An arginine near the start of a helix is the landmark of this site on the methylated-DNA--protein-cysteine methyltransferase from Francisellaceae. Around it lie a phenylalanine, small side chains and several lysines. The binder is an 84-residue minibinder with two helices. All structures and changes in binding described here come from computation, not from experiment.

Target sequence: MLKETHQIYLAAINKGNYNTVFYTEEINTPIGNLIAIADDNYLYACFFISDSNIYAIEKLLKIYNAKISFKTNDITNQTRNQLDEYFNKELKTFSIPLQLTGTDFQKQVWHELIKIPYGETISYLEEATNIGKPSAFRAVANANGKNVLPIIIPCHRVINSNGKLGGYTGGLDKKEFLLNLECSNLIHKN

Starting binder: MPFPFDDPDEVKYRLLQQRDELEDEIDVSFDAIMAAAKALDDDDDPDAEAIRADIDRRREEAKAGARAIFQRLLELHRRRVANQ

Backbone model:
């Protein structure tokens, strides 16, 4: 899943000098394969594997002076278990401890995303209004697109005010799947 | 613990953070400009669509300019480190 050349490249980062170890787990989901990245205490990223996302992993390793390990830990296992439960419609709220990495504006946007309840949506205008910058809907949309914890931080729950999906990293088919999954689970509650 | 938390290239990652922050500010500022333009929008005025297109073009130019300057600063830093 993660290419051998990318593993070799990432393994060289901080090889002889590091403060901590980042553990990894590749997680199969109905909408694609994710890689979870965690230390002993926090999940730092869990995003779809792509050639461009390798540089996002490198950035995390450099910022935290971390050496990557291609072994799982308790946090990556918890992430896999909760994602499995989410896709089986058994979990509505994630409880994995998160460490956010980004600008102050990005973190502000991501914290507002976390507040959107399962099965609900808000508009980009509502999201921008909630952070106190009601005109900043494109800036907010760009910050949503830089979310390295999709699904867990629910950027899929933000749509255009006209009801159209807007954008989604990895494709609109994934966003539609997630919204339909959450909607169908609320309907089945008898 | 200041020493264990120092990135070996702390200046590099501080510059990258500043670049990302400036791009966020550019987007927020240009969103405000676009909102002002839309508040004045008149379907009868052929310039309205051209003005909105120009705002979007200049937004991308401002972000590209910021990236170019930070690229030069990163190169300057790399040369300073190589000379020490």
């Amino acid at each position: 899943m993660l290419k051998e050349t990318h593993q070799i490249y990432l393994a060289a980062i901080n090889k002889g000098n590091y403060n901590t170890v980042f553990y990894t787990e590749e997680i199969n989901t109905p909408i694609g394969n994710l890689i979870a990245i965690a230390d002993d205490n926090y999940l730092y990223a869990c995003f779809f594997i792509s050639d461009s996302n390798i540089y996002a992993i490198e950035k995390l390793l450099k910022i935290y002076n971390a050496k990557i390990s291609f072994k799982t830990n308790d946090i990556t296992n918890q992430t896999r278990n909760q994602l499995d439960e989410y896709f089986n419609k058994e979990l509505k709220t994630f409880s994995i401890p998160l460490q956010l990495t980004g600008t102050d504006f990005q973190k502000q946007v991501w914290h507002e995303l976390i507040k959107i309840p399962y099965g609900e949506t808000i508009s980009y205008l509502e999201e921008a209004t909630n952070i106190g910058k009601p005109s900043a809907f494109r800036a907010v949309a760009n910050a949503n697109g830089k979310n390295v914890l999709p699904i867990i931080i629910p950027c899929h729950r933000v749509i255009n005010s006209n009801g159209k999906l807007g954008g989604y990293t990895g494709g609109l088919d994934k966003k539609e799947f997630l919204l339909n999954l959450e909607c169908s689970n609320l309907i089945h509650k008898n | 613990m200041p020493f264990p938390f120092d990135d070996p290239d702390e200046v590099k990652y501080r510059l990258l953070q500043q670049r990302d922050e400036l791009e966020d500010e550019i987007d927020v500022s240009f969103d405000a400009i676009m909102a002002a333009a839309k508040a004045l929008d008149d379907d009868d005025d052929p310039d309205a669509e051209a003005i909105r297109a120009d705002i979007d073009r200049r937004r991308e130019e401002a972000k590209a300019g910021a990236r170019a300057i930070f690229q030069r600063l990163l190169e300057l830093h790399r040369r300073r480190v190589a000379n020490q």

The binder's first helix makes most of the contacts, running from the target's Lys62 and Lys59, past Thr103 and Phe105, to that arginine, Arg138. Mutations are always in the binder, and each trial builds on the current lead, initially the starting design.

## Trial 1: Positions 4, 24 and 31

What does Pro4Thr/Asp24Thr/Asp31Tyr do?

Result: It scores far below the starting design, and no reliable complex emerges. Binder Asp24 normally hydrogen-bonds to target Thr103 and rests on Phe105, while binder Asp31 hydrogen-bonds to the backbone of target Arg138 and Ala139. Losing either aspartate could matter; Pro4 has no lasting target contact.

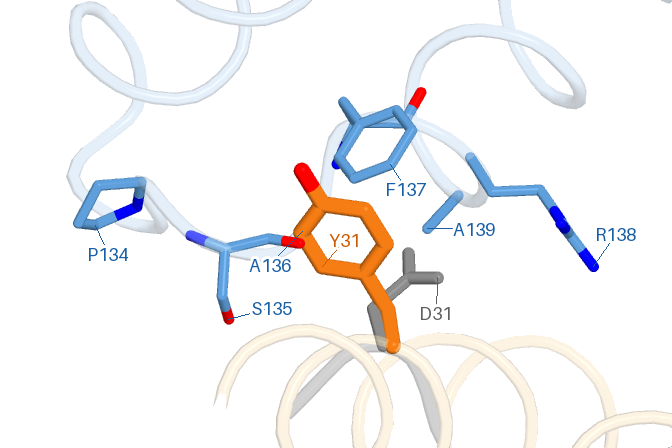
Asp31Tyr overlaid on the earlier pose near target Ala136, Arg138 and Ala139, with the old side chain gray, the new one orange and target residues blue. Throughout, dashed lines are the polar contacts of just the one model drawn; some don't hold up in repeat predictions, and the text doesn't count them.

## Trial 2: Positions 4, 17 and 31

How does Pro4Ala/Gln17Arg/Asp31Ser fare?

Result: Predicted binding is much weaker, again without a trustworthy pose. Aspartate suits the exposed backbone NH groups at a helix's start, a role that short, neutral serine may fill poorly. However, replacing Gln17, which only grazes target Gly102 and Thr103, adds a positive charge that could also contribute.

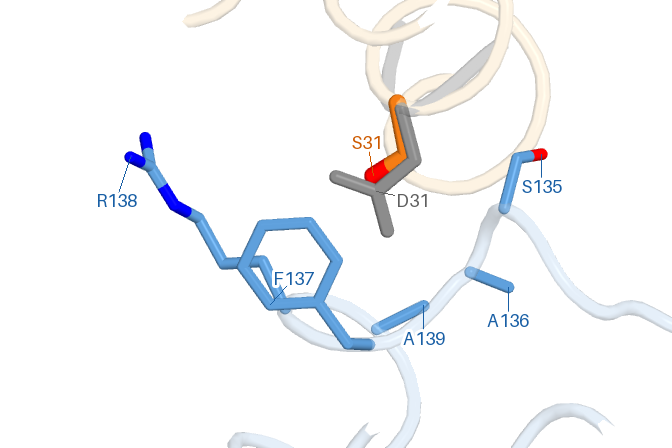
Asp31Ser superimposed on the earlier pose beside target Ala136, Arg138 and Ala139.

## Trial 3: Positions 9, 27 and 28

What follows from Asp9Gln/Asp27Tyr/Val28Leu?

Result: The variant outperforms the starting design in silico and becomes the current lead. Tyr27 gives up the aspartate's hydrogen bond to target Asn142 but lies against Arg138, Ala139 and Asn142. Leu28 keeps target Phe105 and exchanges Lys133 for Ala139. Gln9 gains a hydrogen bond to the backbone of target Lys62, and binder Glu23 pairs with target Lys146. Fuller packing plausibly helps, though no single mutation can be credited.

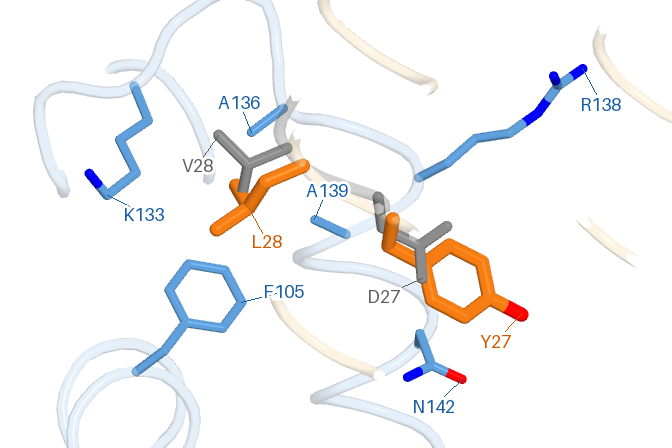
Asp27Tyr and Val28Leu among target Phe105, Arg138, Ala139 and Asn142.

## Trial 4: Positions 12 and 13

What happens when neighbors trade side chains in Lys12Tyr/Tyr13Lys?

Result: The modelled interaction gets much stronger, and both mutations are carried forward. Position 12 still meets target Lys62, and position 13 still meets Ile63. Placing an aromatic ring against Lys62 instead of another lysine may ease repulsion. Binder Leu16 also gains contact with target Ile63, and binder Glu23 hydrogen-bonds to target Asn142.

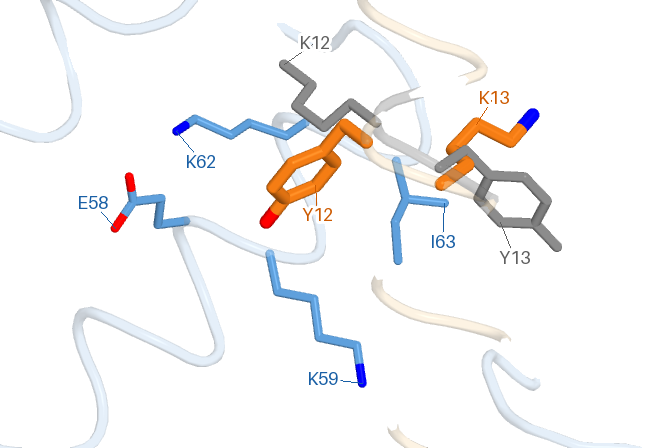
Lys12Tyr and Tyr13Lys beside target Lys59, Lys62 and Ile63.

## Trial 5: Position 27

What is the effect of Tyr27Arg?

Result: It is predicted to be severely damaging, leaving no dependable pose. The ring that covers target Arg138, Ala139 and Asn142 gives way to a flexible, positive side chain. Lost packing and repulsion from Arg138 are both likely causes.

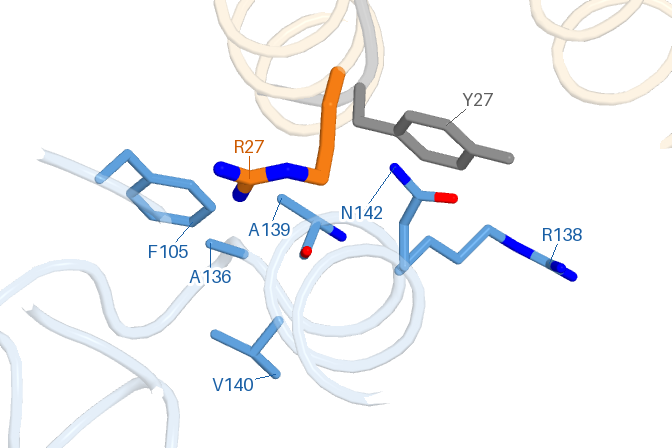
Tyr27Arg placed on the earlier pose near target Arg138, Ala139 and Asn142.

## Trial 6: Positions 9 and 28

How does Gln9Asn/Leu28Gln compare?

Result: It underperforms badly in silico, and its placement is uncertain. In the current lead, Gln9 hydrogen-bonds to the backbone of target Ile63 and touches Asn65; asparagine may be too short for this. Polar glutamine also seems a poor substitute for Leu28 against target Phe105 and Ala139.

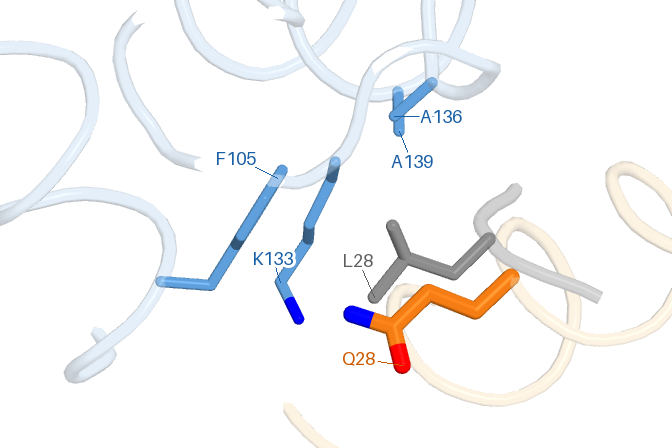
Leu28Gln overlaid on the earlier pose by target Phe105 and Ala139.

## Trial 7: Position 16

What does Leu16Val change?

Result: The variant is predicted to bind more tightly and becomes the current lead. Leucine touches target Lys59 and Ile63, whereas valine touches only Lys59. The contacts do not explain the gain, though a smaller side chain might let the helix settle more comfortably.

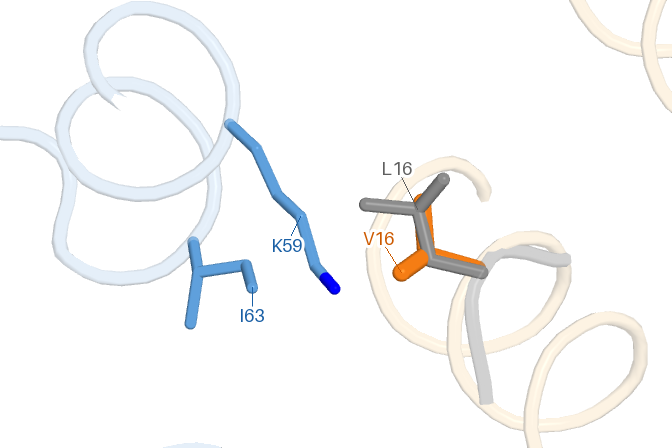
Leu16Val next to target Lys59 and Ile63.

## Trial 8: Positions 20, 59 and 83

Where does Asp20Glu/Arg59Gln/Asn83Gln leave the design?

Result: It is predicted to be tolerated, with little change, and is not adopted. Glu20 trades the aspartate's salt bridge with target Lys59 for one with Lys146 and a hydrogen bond to Gln106. Binder Gln59 removes a positive charge near target Arg138, but binder Glu23 loses its bond to target Asn142. Position 83 stays off the interface. Gains and losses may cancel.

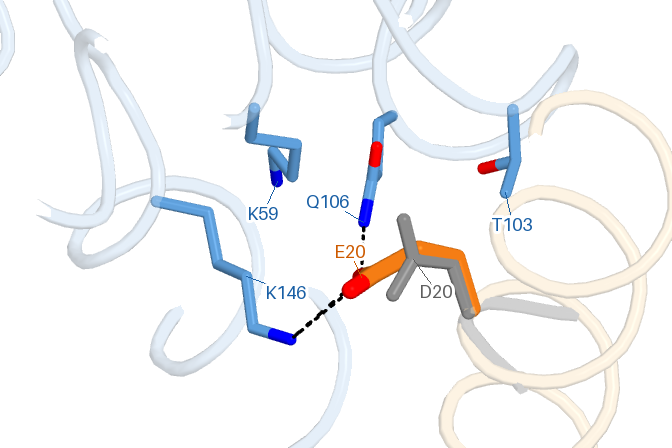
Asp20Glu among target Lys59, Gln106 and Lys146.

## Trial 9: Positions 20 and 72

What comes of Asp20Glu/Arg72Gly?

Result: The modelled interaction gets far weaker. The binder adopts a different pose, in which Glu20 has no stable partner in place of target Lys59. Position 72 makes no sustained target contact before or after, but glycine may destabilize the second helix.

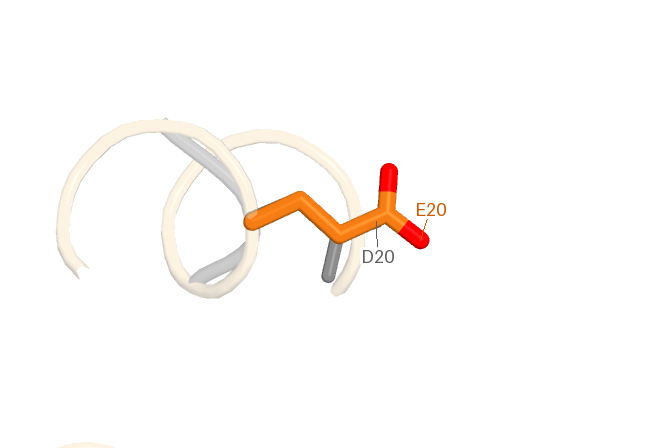
Asp20Glu with the old binder laid onto the new pose, where no target residue is close enough to draw.

## Trial 10: Positions 20, 34 and 80

How does Asp20Glu/Met34Asp/Arg80Leu perform?

Result: It scores far below the current lead. Glu20 pairs with target Lys59 and Lys146 and hydrogen-bonds to Gln106, while Asp34 forms a new salt bridge with target Arg138. Meanwhile, binder Lys13, Val16 and Asp56 lose their respective contacts with target Ile63, Lys59 and Arg138. Position 80 remains out of contact. Added salt bridges do not guarantee a better prediction.

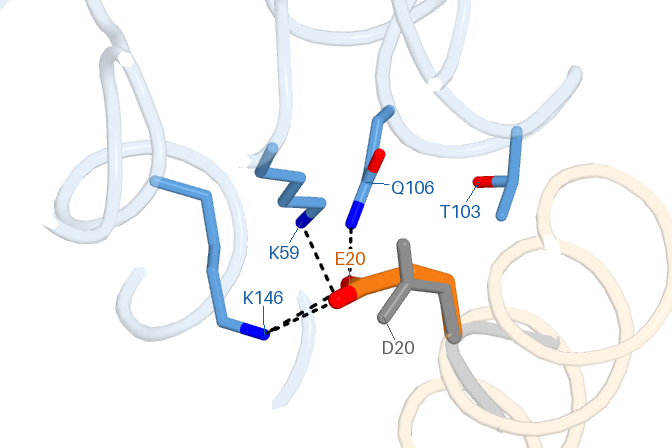
Asp20Glu with target Lys59, Thr103, Gln106 and Lys146.

## Trial 11: Positions 30 and 34

What does Phe30Ala/Met34Asp bring?

Result: Much weaker binding is predicted. Binder Asp34 and Asp31 both gain salt bridges with target Arg138, so the contacts offer no explanation. Neither Phe30 nor Met34 consistently touches the target, but these hydrophobic side chains may support the binder's own fold.

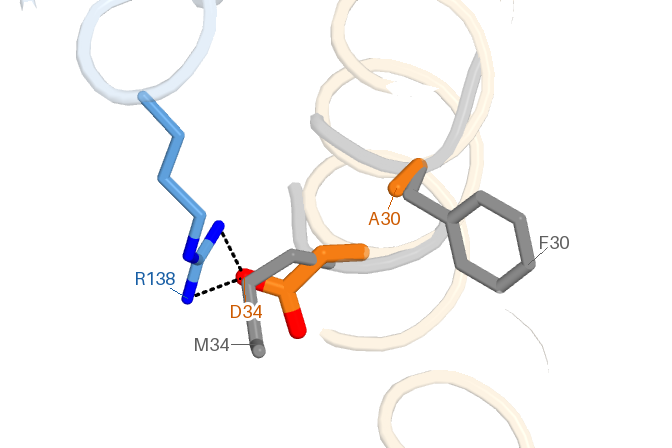
Phe30Ala and Met34Asp near target Arg138.

## Trial 12: Positions 20 and 30

And what about Asp20Glu/Phe30Ala?

Result: This pair is predicted to be highly damaging. Glu20 again reaches target Lys59, Gln106 and Lys146. Target Arg138 switches its salt bridge from binder Asp56 to Asp31, and binder Arg80 comes near the like-charged target Lys62. Phe30Ala, still out of contact, is shared with trial 11 and is therefore a suspect, though it is not isolated.

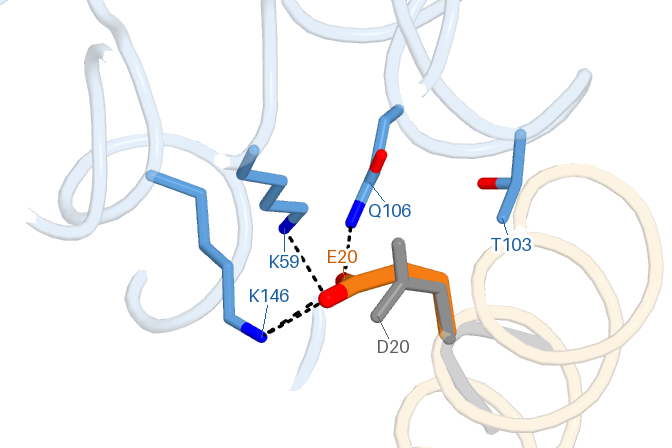
Asp20Glu in the vicinity of target Lys59, Gln106 and Lys146.

## Trial 13: Position 80

What does Arg80Leu do alone?

Result: The variant falls far below the current lead in silico. Neither side chain holds a contact with the target, so the cause is unclear and may lie within the binder. This mutation could be enough to account for trial 10.

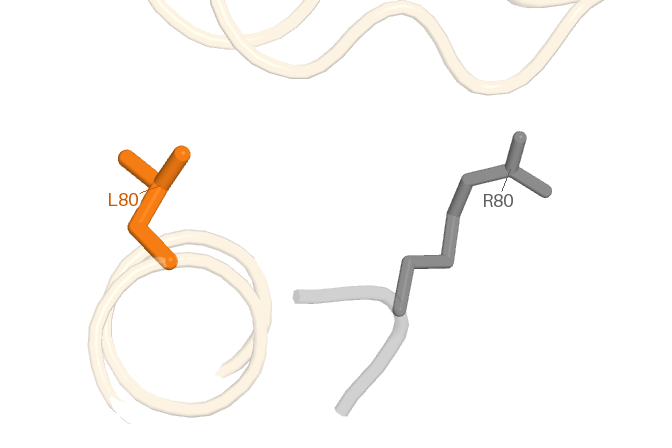
Arg80Leu with the old binder superimposed on the new pose and no target residue near enough to show.

## Trial 14: Position 59

How does Arg59Gln behave by itself?

Result: The modelled interaction gets weaker. Glutamine replaces a like-charge encounter with a hydrogen bond to target Arg138, and binder Arg67 no longer sits near target Lys146. Both changes look favorable, so the contacts leave this loss unexplained.

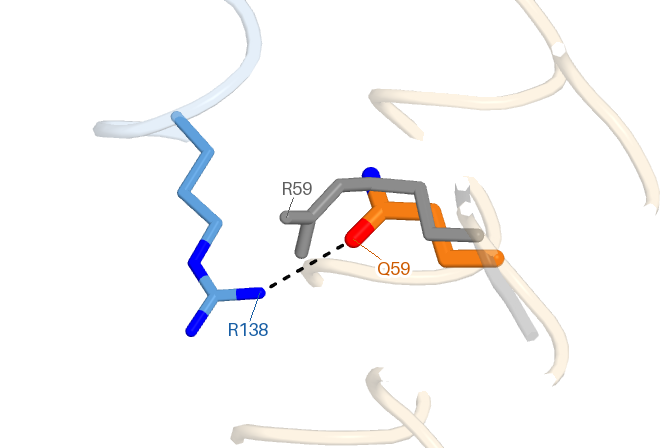
Binder Arg59Gln beside target Arg138.

## Trial 15: Positions 17, 23 and 31

What is the outcome of Gln17Leu/Glu23Met/Asp31Thr?

Result: It scores far lower, with no credible pose. Methionine cannot reproduce Glu23's polar links to target Asn142 and Lys146, and threonine lacks the charge that Asp31 presents to the target backbone. Either could be responsible, and a contribution from the peripheral Gln17Leu cannot be excluded.

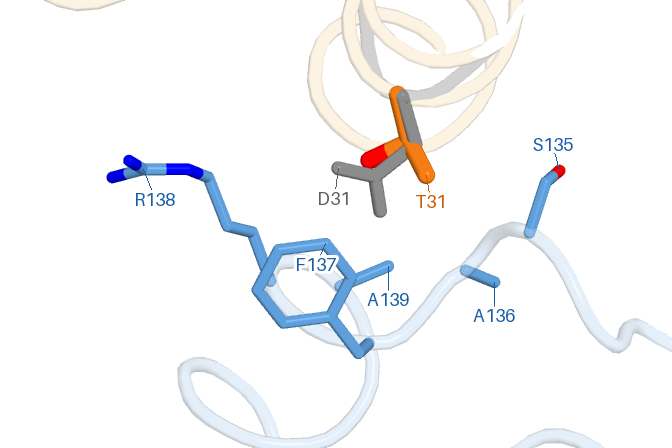
Asp31Thr laid onto the earlier pose by target Ala136, Arg138 and Ala139.

## Trial 16: Positions 9, 21 and 23

How does Gln9Leu/Glu21Ser/Glu23Gln turn out?

Result: It is predicted to bind far more weakly. Leu9 touches target Lys62 and Asn65 but loses the backbone hydrogen bond to Ile63. Ser21 only brushes target Thr103, on which glutamate rests, and Gln23 loses the bond to target Asn142 and the salt bridge to Lys146. Target Arg138 gains binder Phe30 and Asp31 as partners while losing Asp56, which apparently does not compensate.

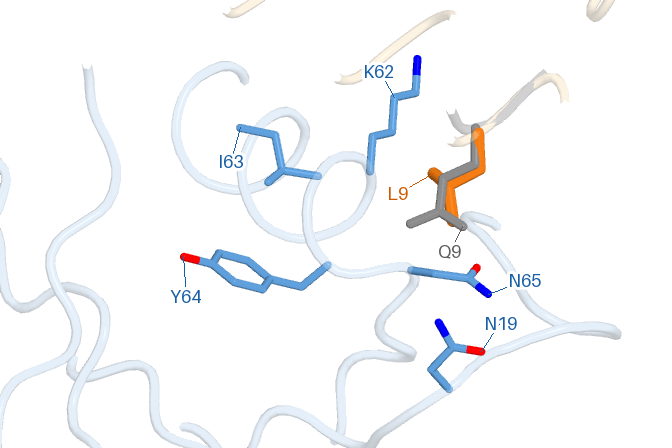
Gln9Leu near target Lys62, Ile63 and Asn65.

## What this target wants

The best design comes from trial 7 and carries Asp9Gln/Lys12Tyr/Tyr13Lys/Leu16Val/Asp27Tyr/Val28Leu. It is predicted to bind far more tightly than the starting design, with a confidently modelled interface.

Final binder: MPFPFDDPQEVYKRLVQQRDELEDEIYLSFDAIMAAAKALDDDDDPDAEAIRADIDRRREEAKAGARAIFQRLLELHRRRVANQ

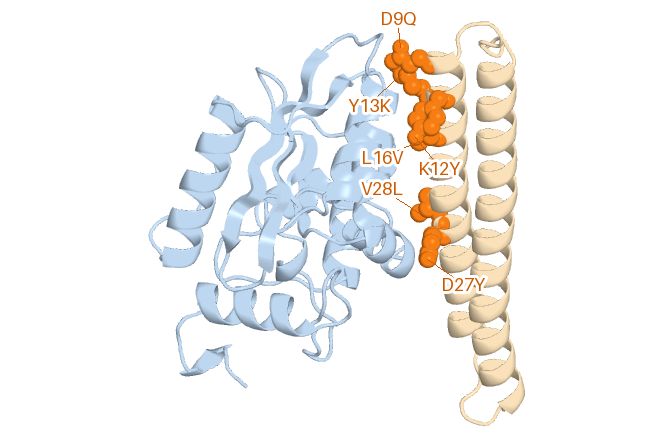
The final complex, with the target pale blue, the binder pale orange and side chains that differ from the start as orange spheres.

The predictions favor an interface carried by the binder's first helix. At one end, they favor Gln9 reaching the target backbone, Tyr12 against target Lys62, Lys13 against target Ile63 and a compact Val16 against target Lys59. In the middle, they favor retaining the binder's acidic residues: Asp20 for target Lys59, Glu21 and Asp24 for Thr103, and Glu23 for Asn142 and Lys146. At the other end, they favor aromatic Tyr27 across target Arg138, Ala139 and Asn142, hydrophobic Leu28 on target Phe105, and Asp31 at the exposed backbone of target Arg138 and Ala139. Most of these preferences rest on combined mutations, so individual contributions remain uncertain.

The predictions disfavor arginine at binder position 27, and every tested variant that replaces Asp31 or Phe30 fares poorly. Extra salt bridges bring no predicted advantage in these combinations. Binder Arg59 and Arg80 also appear worth keeping, although one faces a like charge and the other has no steady contact with the target.